The surface that the binder covers is formed by two helical stretches of a DUF2059 domain-containing protein from Nitrospirota. Tyrosines, methionines, an isoleucine and a phenylalanine give it a nonpolar character, interspersed with lysines, glutamates and uncharged polar side chains.

The target sequence is: MHSIERVHHVGIAFTALLGWFYCVMPVSGLIAVDEAAAIENAKAVKVEKLLTLIRISELEAEYDALTQKYIGEYEQQIRKSIGSTYSDVTGEKKKEIERLLDAFLKDIRKSIGQVESLHEHLKQAYSRSFGEDELDRLIAHYSSPLGEKDAGMKKSAAIEYNTMWTAQFMNQYKARVEKLFQVVAVVARGKGKQGA

The starting design is an 84-residue minibinder: MKKKKGEKFAPDEIVNVAWELFHIKEHAKPVLAKTKDKEIKKELKEVLKLVKELKKELKKNKYVDEEKVEEVEKWLKEVVEKAR

Predicted starting complex, target first:
Amino acid sequence: MHSIERVHHVGIAFTALLGWFYCVMPVSGLIAVDEAAAIENAKAVKVEKLLTLIRISELEAEYDALTQKYIGEYEQQIRKSIGSTYSDVTGEKKKEIERLLDAFLKDIRKSIGQVESLHEHLKQAYSRSFGEDELDRLIAHYSSPLGEKDAGMKKSAAIEYNTMWTAQFMNQYKARVEKLFQVVAVVARGKGKQGA
Amino acid sequence: MKKKKGEKFAPDEIVNVAWELFHIKEHAKPVLAKTKDKEIKKELKEVLKLVKELKKELKKNKYVDEEKVEEVEKWLKEVVEKAR
Repeated sequence: MHSIERVHHVGIAFTALLGWFYCVMPVSGLIAVDEAAAIENAKAVKVEKLLTLIRISELEAEYDALTQKYIGEYEQQIRKSIGSTYSDVTGEKKKEIERLLDAFLKDIRKSIGQVESLHEHLKQAYSRSFGEDELDRLIAHYSSPLGEKDAGMKKSAAIEYNTMWTAQFMNQYKARVEKLFQVVAVVARGKGKQGA
Repeated sequence: MKKKKGEKFAPDEIVNVAWELFHIKEHAKPVLAKTKDKEIKKELKEVLKLVKELKKELKKNKYVDEEKVEEVEKWLKEVVEKAR
């Protein structure tokens, strides 16, 4: 038994000391800790309620669906173009091209999936920006007919705006797709001498 | 798109043009579904028809007139603005 056991014992002693401290400390100290946690939990509940009222989960689902549609179309066009251009390619070269394509598309989907969720991002932003009383006022507003209308309009407008930005997303992928096709061409037509 | 008339698009350029036509279609479809204006519906259906024709031309010839694609996109933007 070695350094891990010594670290383990130190950790246990620290935990036990804290437990002893809570048992001996005045009730006011324990109540203060519980009150801070209860206040943080109450605020977090209010933020989640607000995010539901402004339909963030619905908007996030719509963004995800739109993203999958656009990436799926891109994938389809890439596969179709490679398939028609290199329909004569078979055997090991075809397998290598398929492997390159699969890796490329997996990498794109992975990079998209690493983006922080809209819900989590807004949860943190509302928690930082508003106190509990302000959250109560926002909740009251978005529970009203006018607030519901505003939330619905904002969701629709956000989706329309995202669609308008689709062309700019092409620019970030054009160079990567061009490089993919250059590599595929080399595999399909073999290593020639320079200028081949 | 800078392809000269008569030249075939490279395979990656075909992907880019096809995706551009897809964007025009996807921009048009929600407006068509939502609008109650008969004239706007008619114009959007014509936009979608031209997109379909351009996609067929691209597949067949490996080329489309870039000015026609730009005109269709411009027309879509004008119709969408009228629908607001």

Nothing here has been tested at the bench, and every structure and effect on binding is a model's prediction.

The binder meets the target through its first helix. Its Pro11, Asp12 and Val15 gather around target Phe181, its Trp19 lies against target Tyr74 and Met170, and its Phe22 and Glu26 reach target Lys69 and Tyr70. Each round edits the working design, the best so far, and is judged against it.

Round 1 combines V15W and E26Q, and is computed to be strongly unfavorable. Binder Val15 normally nestles among target Tyr74, Gln77, Ile78 and Phe181, while binder Glu26 forms a salt bridge with target Lys69. The edited binder cannot be placed reliably. Tryptophan may overfill the valine's site, and glutamine gives up a charge, but the two effects cannot be separated.

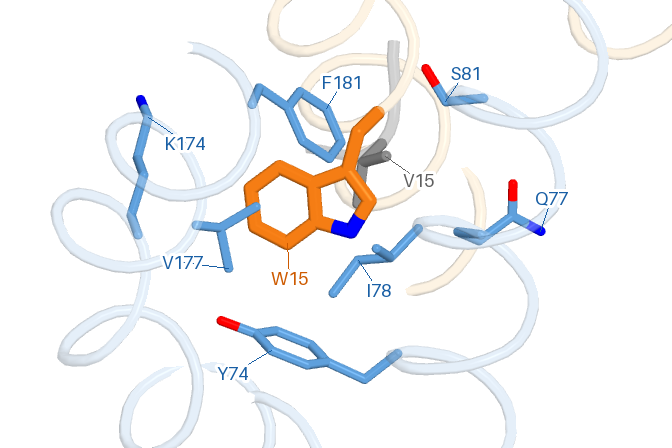
V15W, with the old side chain in gray, the new one in orange, and target residues including Tyr74, Ile78 and Phe181 in blue. Only one of the repeated predictions is pictured each time, with dashes for its possible hydrogen bonds; the description keeps to bonds found in a majority of the models.

In round 2, V15L with E26N is computed to be unfavorable. Leucine keeps the valine's neighbors, and asparagine replaces the salt bridge to target Lys69 with a hydrogen bond. Binder Asp12 and Asn16 lose their packing against target Glu178 and Lys174, respectively. Either a poorer fit or the missing charge pair could be responsible.

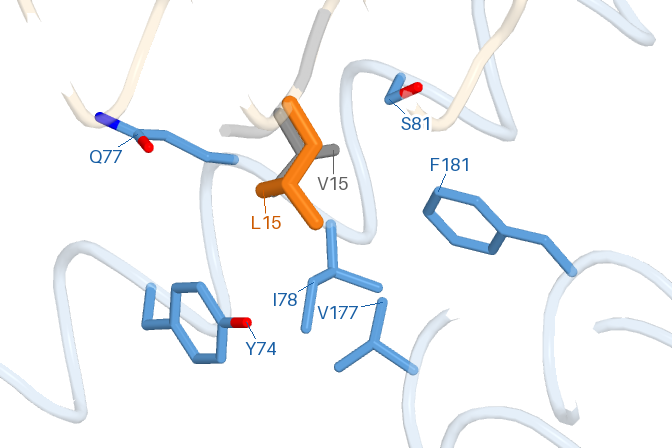
V15L among target Tyr74, Gln77, Ile78 and Phe181.

Round 3 makes V15I alone, which is computed to be unfavorable. Isoleucine retains the valine's partners and also reaches target Ser81. Since it adds only a methylene group, the result suggests a site that valine already fills.

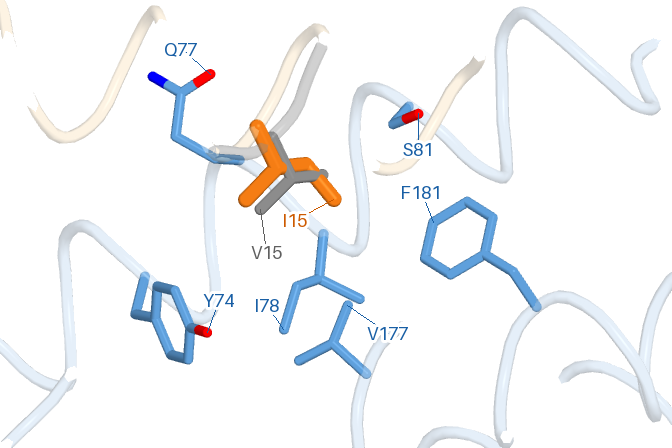
V15I beside target Tyr74, Ile78, Ser81 and Phe181.

N16V, in round 4, is computed to be neutral and is not kept. Valine rests against target Lys174 just as asparagine does, so this small nonpolar side chain finds no new partner.

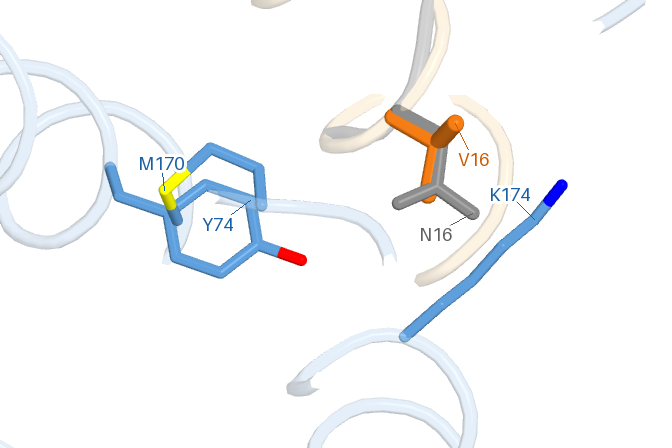
N16V near target Tyr74, Met170 and Lys174.

Round 5 introduces F22Q, and the computed effect is unfavorable. The binder's phenyl ring covers target Lys69, Tyr70 and Glu73, whereas glutamine only grazes target Gln77. The binder shifts: its Asn16 gains a hydrogen bond to target Tyr74 and its Trp19 meets target Gln77, but its Glu26 leaves target Tyr70. The new contacts apparently cannot replace the surface that the ring buries.

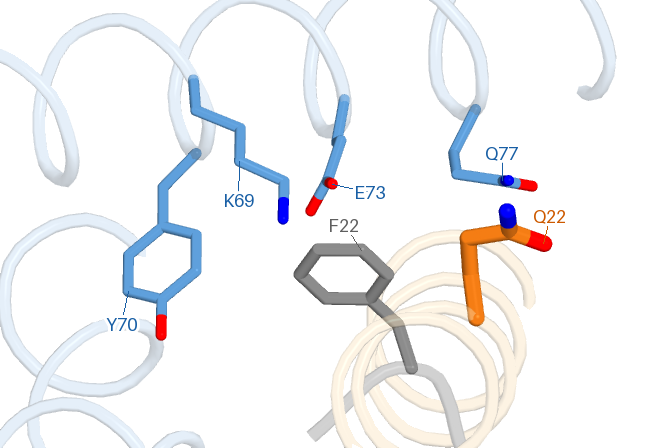
F22Q with target Lys69, Tyr70, Glu73 and Gln77.

Round 6 pairs W19F with K59D and is computed to be favorable, so both enter the working design. Binder Trp19 donates a hydrogen bond to the backbone of target Tyr70 and touches Glu73, Tyr74 and Met170. Phenylalanine gives up that bond and the Glu73 contact, settling against Tyr70, Tyr74 and Met170, surroundings well suited to a nonpolar ring. Binder His23 also gains packing and a hydrogen bond with target Tyr70.

On the binder's second helix, Lys59 has no lasting target partner, but Asp59 forms a salt bridge with target Lys80. Binder Lys55 now lies near that same positive charge, a possible cost. This round alone cannot apportion the gain between the edits.

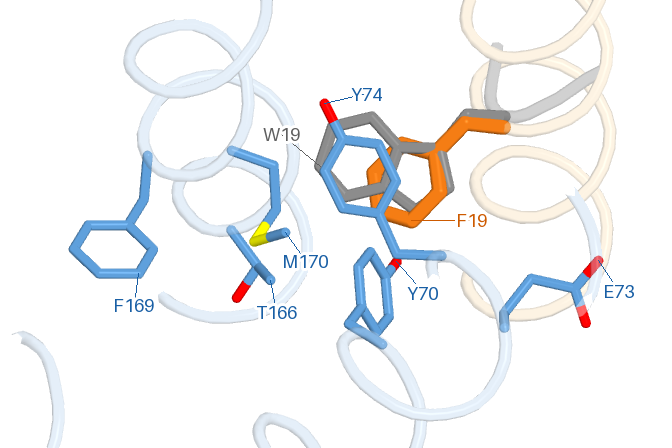
W19F among target Tyr70, Glu73, Tyr74 and Met170.

The edit in round 7, N16F, is computed to be favorable and is carried forward. Where asparagine touches only target Lys174, the ring extends to Val177 and Glu178 as well. Binder Asp12 loses its packing on target Glu178, and binder Glu20 loses a salt bridge to target Lys174. Given the neutral result for valine, the benefit probably depends on a side chain large enough to cover this extra surface.

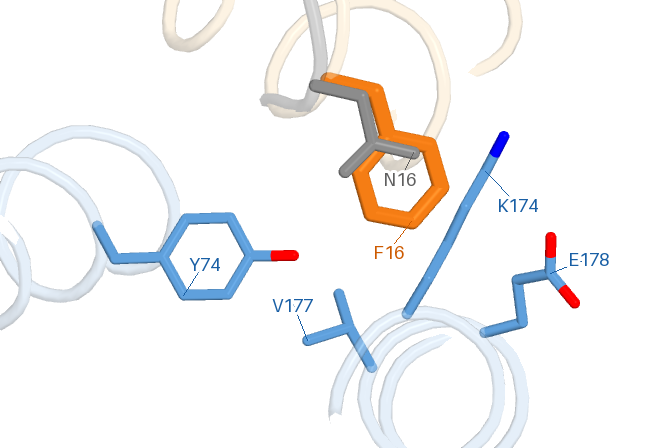
N16F beside target Lys174, Val177 and Glu178.

Round 8 tries H23L, which is computed to make little difference and is set aside. Binder His23 hydrogen-bonds to target Tyr70 and touches Thr163 and Ala167, while leucine simply leans on Tyr70 and Ala167. Nearby, binder His27 trades target Met164 for Thr163, and binder Glu26 loses its packing against target Lys69 and Tyr70. The histidine's hydrogen bond appears dispensable.

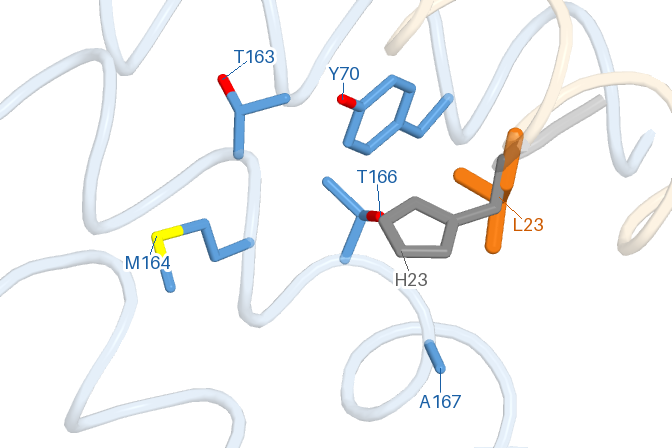
H23L near target Tyr70, Thr163 and Ala167.

For I14V, in round 9, the computed outcome is neutral, and isoleucine stays. Either side chain merely brushes target Ser81, so trimming it changes little at the interface.

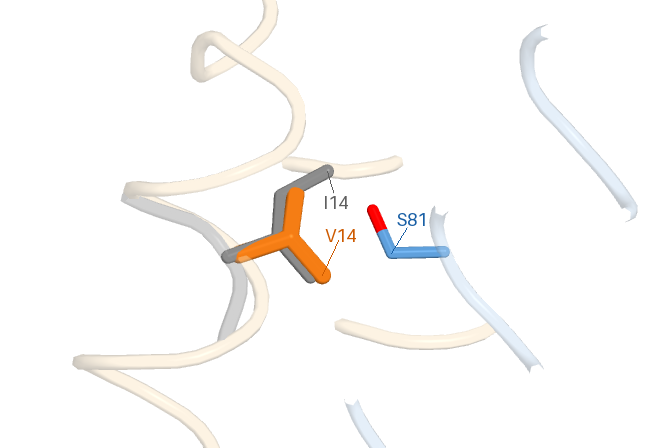
I14V next to target Ser81.

Round 10 brings E20Q, also computed to be neutral and not adopted. With Phe16 in place, binder Glu20 has no persistent contact with the target, and glutamine finds none either. Removing the charge therefore breaks no stable pairing across the interface.

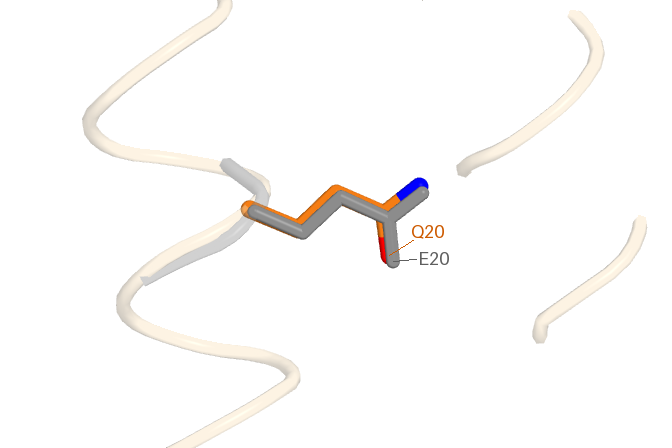
E20Q, with no target residue close enough to be drawn.

In round 11, F22I is computed to be unfavorable. Isoleucine keeps target Glu73 and picks up Gln77, but lets go of Lys69 and Tyr70. Binder Glu26 comes close to the like charge of target Glu73. Binder His27 reaches target Thr163 and binder Arg84 pairs with target Glu160, without making up the difference. As glutamine and isoleucine both fall short, the position seems to need the ring's breadth as well as its nonpolar character.

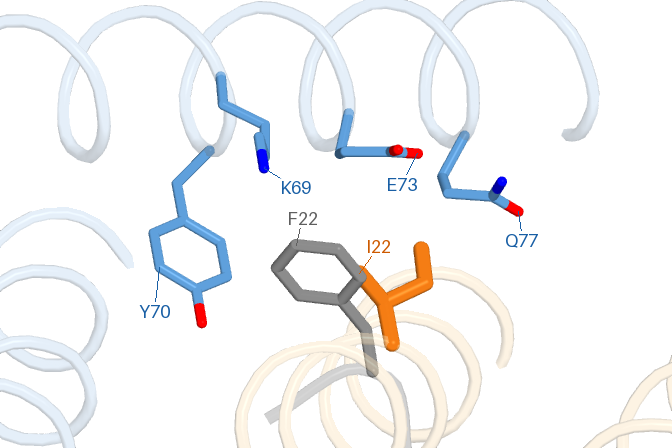
F22I with target Lys69, Tyr70, Glu73 and Gln77.

Round 12 joins V15A to D59T, a combination computed to be strongly unfavorable. No dependable bound arrangement emerges, so the new contacts are unknown. Alanine would plausibly leave a gap beside target Tyr74, Ile78 and Phe181, and threonine cannot sustain the salt bridge to target Lys80. Neither edit can be blamed individually.

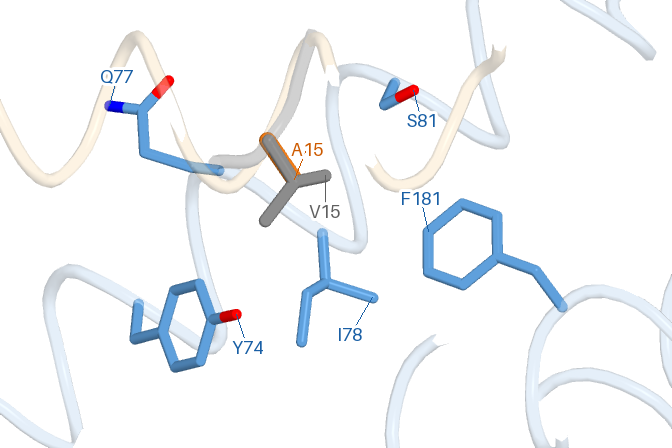
V15A among target Tyr74, Gln77, Ile78 and Phe181.

F19W restores the original tryptophan in round 13 and is computed to be unfavorable. Both rings touch target Tyr70, Tyr74 and Met170, but with tryptophan, binder His23 loses target Thr163 and binder His27 loses target Met164. The larger ring may hold the next turns of the helix slightly away. Because binder Asp59 is retained, this comparison shows that Phe19 is preferred on its own account in the working design.

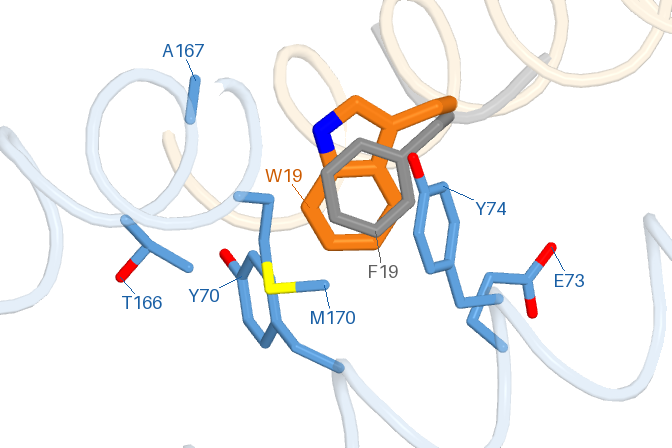
F19W beside target Tyr70, Tyr74 and Met170.

Round 14 makes H23S, with a neutral computed result, and histidine remains. Serine exchanges the contacts with target Tyr70, Thr163 and Ala167 for packing on Thr166, and binder Glu26 no longer rests on target Lys69 and Tyr70. That histidine, leucine and serine fare alike suggests a permissive position.

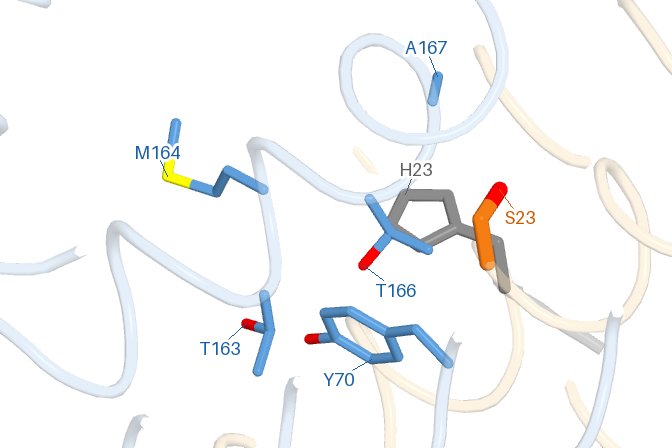
H23S near target Tyr70, Thr163, Thr166 and Ala167.

In round 15, F19N is computed to be unfavorable. Asparagine keeps target Tyr74 but loses Tyr70 and Met170. The short amide probably leaves nonpolar surface uncovered while placing a polar group where it is poorly satisfied.

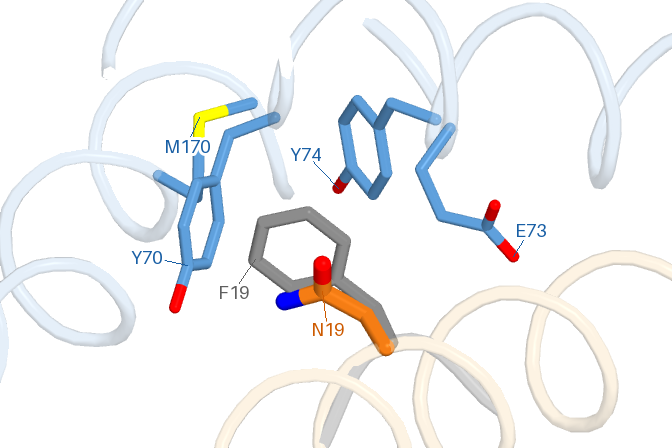
F19N with target Tyr70, Tyr74 and Met170.

The best design overall is the working design from round 7, which carries N16F, W19F and K59D and is computed to be far more favorable than the start: MKKKKGEKFAPDEIVFVAFELFHIKEHAKPVLAKTKDKEIKKELKEVLKLVKELKKELDKNKYVDEEKVEEVEKWLKEVVEKAR

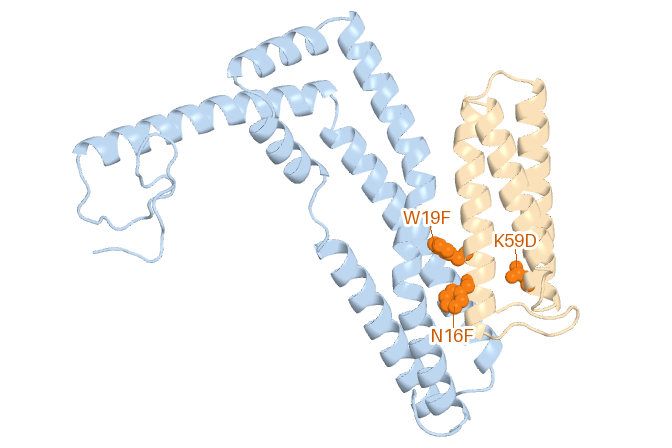
The whole final complex, with the target in pale blue, the binder in pale orange, and the side chains changed by N16F, W19F and K59D as orange spheres.

Against this target, the predictions favor a helix bearing closely sized nonpolar side chains at binder positions 15, 16, 19 and 22. Valine suits position 15, among target Tyr74, Ile78 and Phe181. Phenylalanine suits the other three, reaching target Val177 from position 16, fitting against target Tyr70, Tyr74 and Met170 from 19, and covering target Lys69, Tyr70 and Glu73 from 22. Acidic residues at binder positions 26 and 59 complement target Lys69 and Lys80, although neither is tested in isolation, while binder positions 14, 20 and 23 tolerate the substitutions tried. The predictions argue against enlarging Val15, replacing Phe19 with a bulkier ring or a short amide, and exchanging the ring at 22 for a polar or branched side chain.